Shaping a minibinder against a HEPN domain protein

The surface in question belongs to a HEPN domain-containing protein from Cyclobacteriaceae. It combines a helical face rich in tyrosine with loops that present tryptophan, methionine and several charged side chains. A 74-residue minibinder covers it, mainly with its third helix.

Target sequence: MENLKNPILDKADNFFYAAKDELCRPEEDVVAYSVCRNAYYAVVNYLGSFLGEHGVEFQEKDQVDDLLKQCRAIDGKFNTLNLSPMYRRADTEDPWMNIDMANDFIIMAENTRKVVSGN

Starting binder: SEEEEEEEKFDIVEEKYPDAAEKVRKLLDEGKLFLAKQKAEKILFDAEIEEPDNQAKSNNYKELLDYVLDRLKQ

Structure prediction before any mutation:
Amino acid sequence: MENLKNPILDKADNFFYAAKDELCRPEEDVVAYSVCRNAYYAVVNYLGSFLGEHGVEFQEKDQVDDLLKQCRAIDGKFNTLNLSPMYRRADTEDPWMNIDMANDFIIMAENTRKVVSGN
Amino acid sequence: SEEEEEEEKFDIVEEKYPDAAEKVRKLLDEGKLFLAKQKAEKILFDAEIEEPDNQAKSNNYKELLDYVLDRLKQ
């Protein structure tokens, strides 16, 4: 199923469902990095699609915290999103990337999708 | 041999990025394969997000992760 009207949303959905597909593999085969990477880029493209609808350009290398800040400046509905695990790097010693983090990233991507879609 | 080739690839990453490789090597030497995997995954993810224009670093960290994944299959 394709949304020909919004290719950025289609790209975000592709990343989101790729993350969910990876997490559904047998546990010993799951690479949490792949889940987190796909969920991260789903969020980037969900936020980017909203920015694009409001005439603000973005790049996929833009940081999630900067994109979220821009979305919040346009619409207060984005104040409900907590995406800090995706961009906060230095509050503890080197954390581990595991299945719990992968699950958290998918939840963040799903919440972002709901905010963008729910208006 | 496959084992010698994989060790040579890891040695190359260790020369270029000694701090990252040392953290993973220490866990491998201690037999903590699952922790080595989780550490290599985090190192790679952080590099991709923090340095998106540094493809060489990300590619080397992908090789580091692949090395650990191959060890887990053994």

All structures and outcomes here come from computational prediction, and real binding may differ. Each round alters the current lead, initially the starting binder, and is judged against it. Changes are always in the binder.

1. Binder Leu27 and Leu35 both rest against target Trp96. Might the Leu27→Met/Leu35→His variant be expected to bind more poorly? Result: Yes, much poorer binding is expected. Both replacements still reach Trp96, but binder Lys37 loses its hydrogen bond to the backbone of target Val30. Leucines may suit the indole ring better than a flexible methionine and a polar histidine.

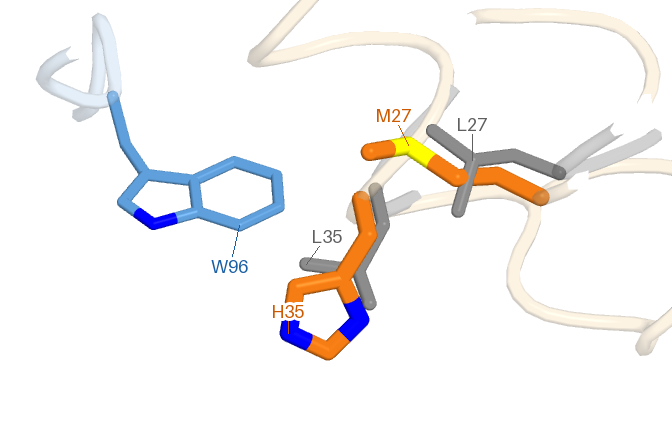
Leu27→Met/Leu35→His beside target Trp96, with old side chains gray, new ones orange and target residues blue. Dashes in these pictures mark polar contacts in a single prediction; the discussion ignores those that don't recur across predictions.

2. Does Lys37→Arg/Glu41→Met strengthen the binder's predicted hold? Lys37 hydrogen-bonds to the backbone of target Val30; Glu41 does so to target Ala32 and also touches Tyr33 and Met97. Result: No, predicted binding gets far weaker. The variant cannot be placed reliably on the target. Disturbing two neighboring backbone anchors may be too much.

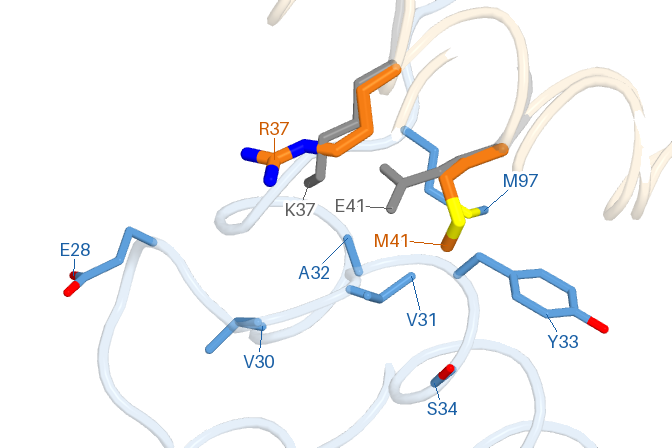
Lys37→Arg/Glu41→Met overlaid on the earlier pose, near target Val30, Ala32, Tyr33 and Met97.

3. Assess whether Leu44→Ile/Glu50→Lys/Lys62→Glu is likely to gain or lose affinity. Leu44 lies against target Tyr33, Lys62 grazes it, and Glu50 forms a salt bridge with target Arg89. Result: It is likely to lose a great deal. Ile44 and Glu62 keep similar contacts, but Lys50 only brushes target Arg88, and binder Asp46 also loses its bridge to Arg89. A positive charge beside two arginines is a plausible cause.

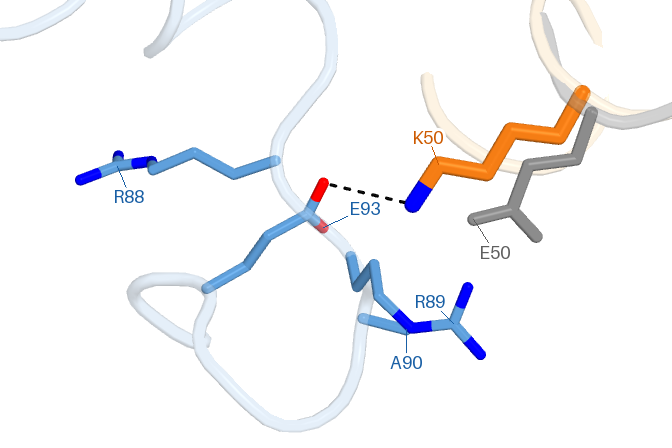
Glu50→Lys near target Arg88 and Arg89.

4. Binder Phe34, in the third helix, and Asn60, in the fourth, make no lasting contact with the target. Might Phe34→Gln/Asn60→Tyr be expected to bind more poorly? Result: No, it should bind better, and it becomes the current lead. Neither new residue engages the target either, so the contacts do not explain the gain.

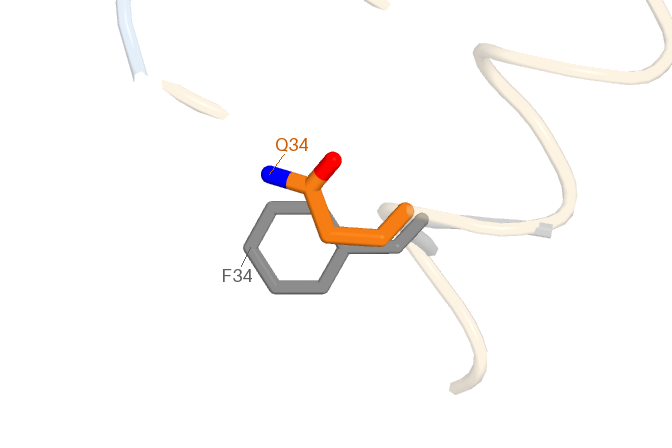
Phe34→Gln, with no target residue close enough to show.

5. Does Glu41→Ser/Tyr60→Ser strengthen the modelled hold? In this lead, Glu41 hydrogen-bonds to the backbone of target Ala32 and Tyr33 and touches Met97, while Tyr60 stays off the interface. Result: Yes, it strengthens predicted binding, and both changes carry forward. Ser41 keeps the Tyr33 bond and the Met97 contact; Ser60 makes no steady contact. Binder Lys37 gains a bond to the backbone of target Glu28, and binder Leu65 meets Tyr33. Perhaps the smaller serine at 41 lets the helix settle closer.

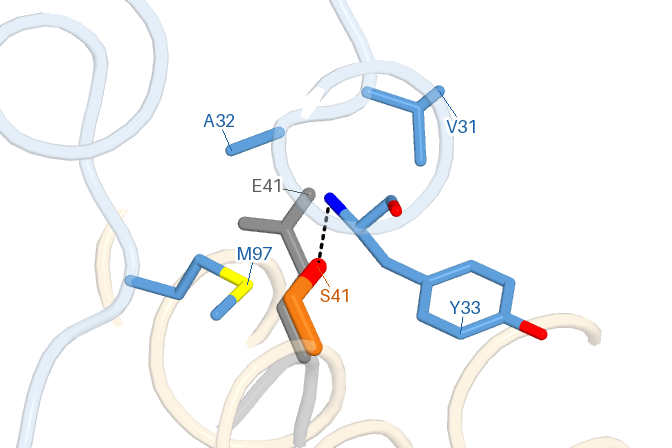
Glu41→Ser among target Val31, Ala32, Tyr33 and Met97.

6. Assess whether Lys37→His/Lys42→Phe is likely to gain or lose affinity. Lys37 bonds to the backbone of target Glu28 and Val30, and Lys42 lies along target Pro95, Trp96 and Met97. Result: Likely neither; affinity probably holds, and the lead stays. His37 touches target Val31 and bonds to the Ala32 backbone instead. Phe42 keeps the loop contacts and adds target Arg89, while binder Lys39 gains a salt bridge to target Asp94. The exchanges appear to balance.

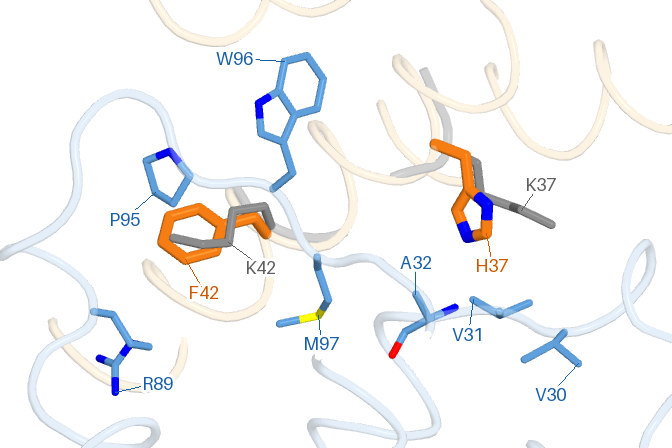
Lys37→His/Lys42→Phe with target Val31, Ala32, Arg89 and Pro95 to Met97.

7. Binder Phe45 nestles among target Tyr33, Cys36, Arg37, Tyr40, Met97 and Phe105, and binder Leu69 touches target Val31. Might Phe45→Glu/Leu69→Asp be expected to bind more poorly? Result: Yes, far poorer binding is expected. No dependable bound arrangement emerges. Both changes put a carboxylate in largely nonpolar surroundings, where shedding its water is probably costly.

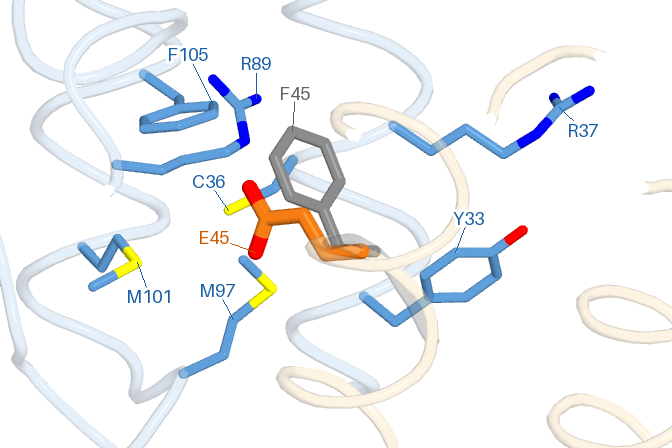
Phe45→Glu overlaid on the earlier pose, among target Tyr33, Cys36, Arg37, Met97 and Phe105.

8. Does Lys39→Phe/Leu44→Phe strengthen the predicted hold? Lys39 leans on target Trp96, and Leu44 on target Tyr33. Result: No, computed binding gets much weaker, and the binder's placement becomes uncertain. Pairing aromatic rings can be favorable, but these rigid additions may lack room to stack.

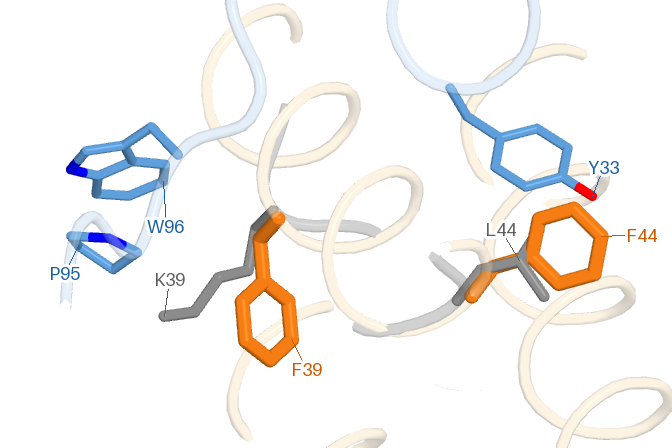
Lys39→Phe/Leu44→Phe overlaid on the earlier pose, beside target Tyr33, Pro95 and Trp96.

9. Assess whether Lys37→Val/Lys42→Arg is likely to gain or lose affinity. Lys37 reaches the backbone of target Glu28 and Val30, while Lys42 covers target Pro95 to Met97. Result: It is likely to lose affinity. Val37, whose side chain cannot donate a hydrogen bond, falls out of contact. Arg42 sits near the like charge of target Arg89, and binder Phe45 slips off target Cys36. Either the missing anchor or repulsion could contribute.

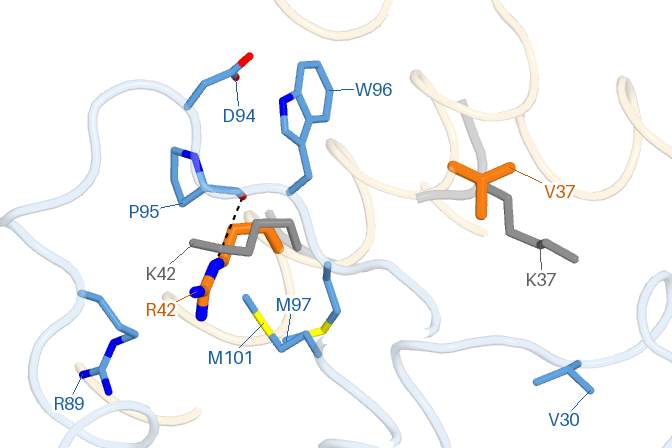
Lys37→Val/Lys42→Arg near target Val30, Arg89, Pro95 and Met97.

10. Binder Ser41 bonds to the backbone of target Tyr33, while Glu50 and Asp53 form salt bridges with target Arg89 and Lys61, respectively. Might Ser41→Met/Glu50→Trp/Asp53→Gln be expected to bind more poorly? Result: Yes, poorer binding is expected. Met41 spreads over target Val31 to Tyr33 without the hydrogen bond, Trp50 meets target Gln63 and Met86 to Arg88, and Gln53 disengages. Binder Lys37 and Ile49 lose bonds to target Glu28 and Gln63. Broader packing apparently fails to repay the lost polar links.

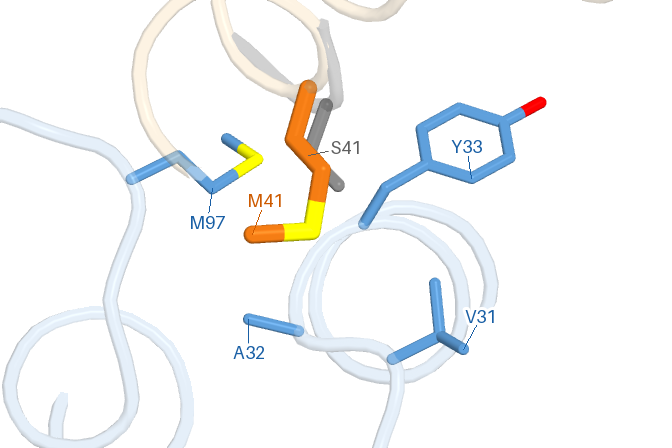
Ser41→Met among target Val31, Ala32, Tyr33 and Met97.

11. Does Lys42→Arg/Glu48→Asp/Lys62→Ser strengthen the modelled hold? Lys42 lines target Pro95 to Met97, Glu48 hydrogen-bonds to target Tyr33 and pairs with target Arg37, and Lys62 skims Tyr33. Result: No, predicted binding stays roughly where it was, and the lead is kept. Asp48 preserves both polar links, Ser62 loses contact, and Arg42 now forms a salt bridge with target Asp94. Arginine can evidently fit here, which suggests that Val37 contributed to the loss in round 9.

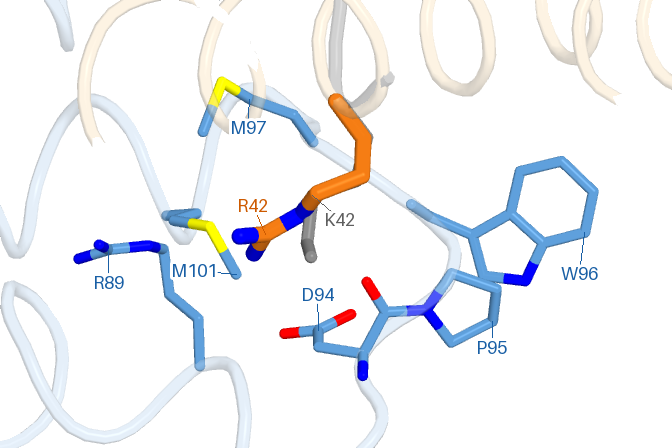
Lys42→Arg beside target Arg89 and Asp94 to Met97.

12. Assess whether Phe45→Gly/Glu48→Asn is likely to gain or lose affinity. Phe45 fills the pocket lined by target Tyr40, Met97 and Phe105, and Glu48 engages target Tyr33 and Arg37. Result: A large loss is likely, with no trustworthy binding position. Glycine would empty the pocket and may loosen the helix, while neutral asparagine cannot make the salt bridge.

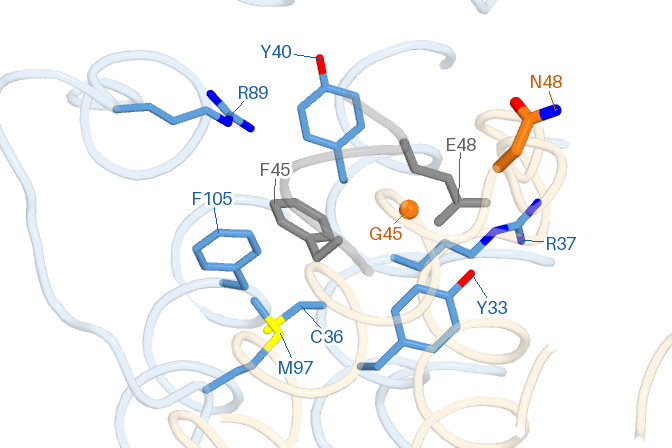
Phe45→Gly/Glu48→Asn overlaid on the earlier pose, with target Tyr33, Arg37, Tyr40, Met97 and Phe105.

13. Binder Lys37 bonds to the backbone of target Glu28 and Val30, and Phe45 occupies the pocket beside target Phe105. Might Lys37→Arg/Phe45→Met be expected to bind more poorly? Result: Yes, much poorer binding is expected, and the complex is left uncertain. Methionine is nonpolar but may not fill the space as a flat ring does. However, Lys37→Arg also features in round 2's large loss, so either change could be responsible.

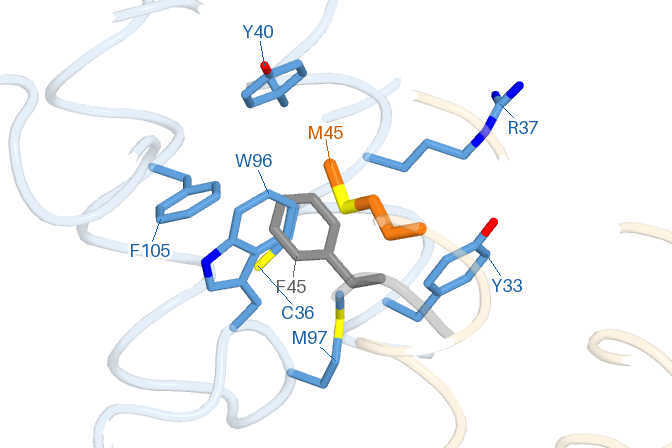
Phe45→Met among target Tyr33, Cys36, Arg37, Tyr40, Met97 and Phe105.

14. Does Gln38→Val/Ile49→Met strengthen the predicted hold? Gln38 lies against target Trp96, Met97 and Asn98, sharing a backbone-to-backbone hydrogen bond with Met97. Ile49 touches target Tyr40, and its backbone bonds to target Gln63. Result: No, modelled binding gets far weaker, with no settled arrangement. Valine branches close to the backbone and might crowd the approach to Met97; methionine might fit Tyr40 less snugly.

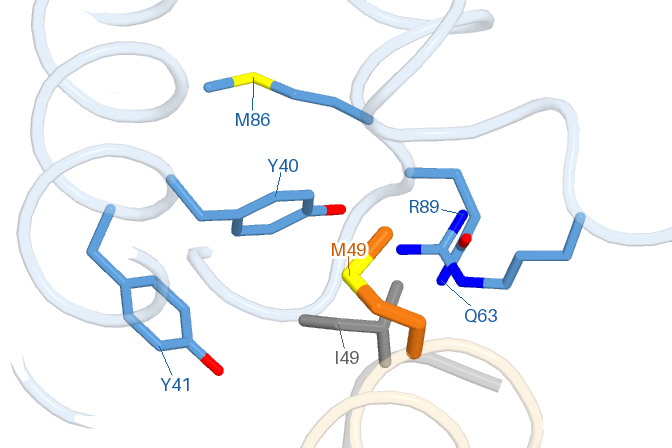
Ile49→Met overlaid on the earlier pose, near target Tyr40, Tyr41 and Gln63.

15. Assess whether Gln38→Phe/Asp46→Glu is likely to gain or lose affinity. Gln38 sits against target Trp96 to Asn98, and Asp46 now only grazes target Arg89. Result: It is likely to lose heavily, and its position on the target is unresolved. Since Glu46 keeps the charge at a marginal contact, suspicion falls on the bulky ring at 38, though it is not tested alone.

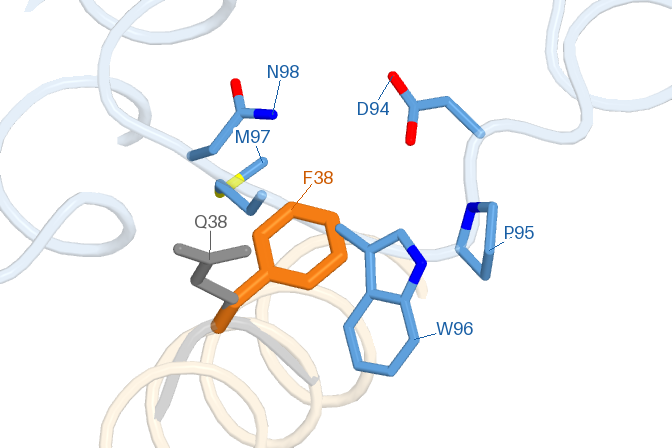
Gln38→Phe overlaid on the earlier pose, beside target Trp96, Met97 and Asn98.

16. Binder Phe45 sits in its pocket by target Tyr40 and Met97, Pro52 touches target Lys61 from a loop, and Lys62 brushes target Tyr33. Might Phe45→Trp/Pro52→Tyr/Lys62→Trp be expected to bind more poorly? Result: Yes, far poorer binding is expected. No credible complex is predicted. Tryptophan may overfill the pocket, although the other two large rings could also disrupt the fit.

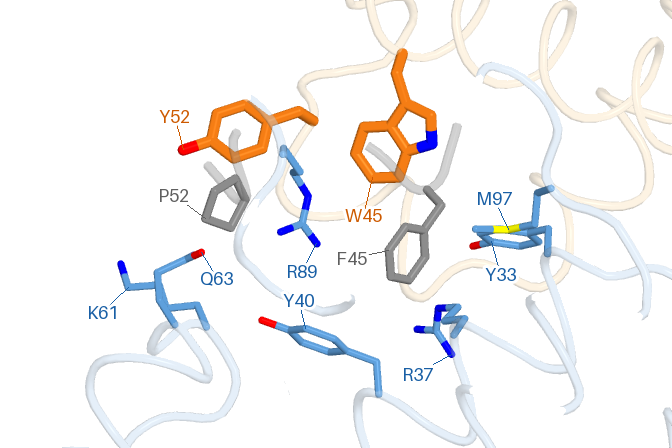
Phe45→Trp/Pro52→Tyr overlaid on the earlier pose, with target Tyr33, Tyr40, Lys61 and Met97.

17. Does Gln38→Asp/Glu50→His/Lys62→Met strengthen the computed hold? Gln38 contacts target Trp96 to Asn98, Glu50 pairs with target Arg89, and Lys62 lightly touches target Tyr33. Result: Yes, it strengthens predicted binding, and this becomes the current lead. Asp38 preserves the loop contacts and the backbone bond to Met97. His50 trades the salt bridge for a hydrogen bond to target Gln63 and contact with Tyr87 and Arg89, while Met62 settles against Tyr33. Binder Lys39 gains a bond to the backbone of target Pro95, and binder Ile49 reaches target Tyr41. These additions plausibly help, but no single change can be credited.

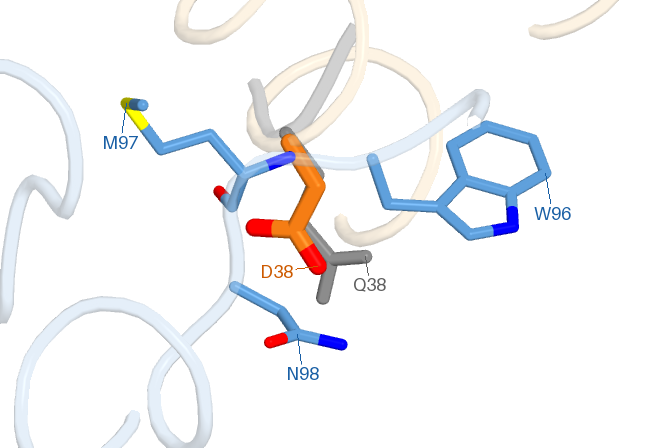
Gln38→Asp beside target Trp96, Met97 and Asn98.

The round 17 design is the best overall, with a confidently modelled interface and much better predicted binding than the start. It carries Phe34→Gln/Gln38→Asp/Glu41→Ser/Glu50→His/Asn60→Ser/Lys62→Met.

Final binder: SEEEEEEEKFDIVEEKYPDAAEKVRKLLDEGKLQLAKDKASKILFDAEIHEPDNQAKSNSYMELLDYVLDRLKQ

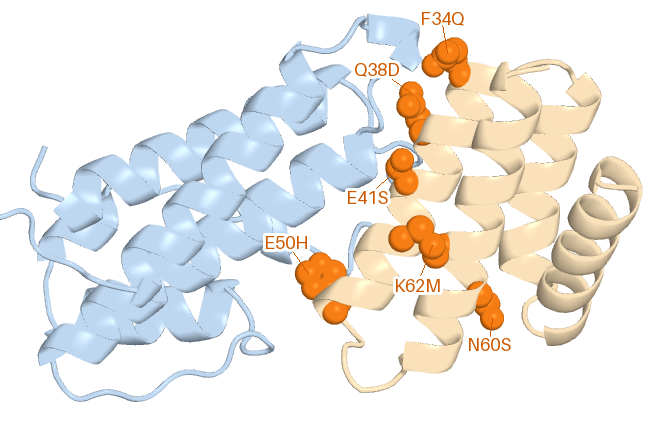
The final complex, with the target pale blue, the binder pale orange and side chains that differ from the start as orange spheres.

What, then, does this target want? The predictions favor a helix centered on binder Phe45, whose ring sits among target Cys36, Arg37, Tyr40, Met97 and Phe105. Around it they favor aliphatic side chains: binder Leu27 and Leu35 on target Trp96, Leu44, Met62 and Leu65 on target Tyr33, Ile49 on target Tyr40 and Tyr41, and Leu69 on target Val31.

The favored polar pattern is a hydrogen-bond donor at binder 37 for the target's backbone, lysine or perhaps histidine, with small polar residues at 38 and 41 and lysine at 39. Acids at 48 and 53 pair with target Arg37 and Lys61, and histidine at 50 bonds to target Gln63. Position 42 appears tolerant, accepting lysine, arginine or phenylalanine.

The predictions disfavor variants that replace Phe45, or that carry arginine or valine at 37, valine or phenylalanine at 38, phenylalanine at 39 and 44, methionine at 41, or lysine at 50. Because every change comes with others, these preferences remain inferences from combinations.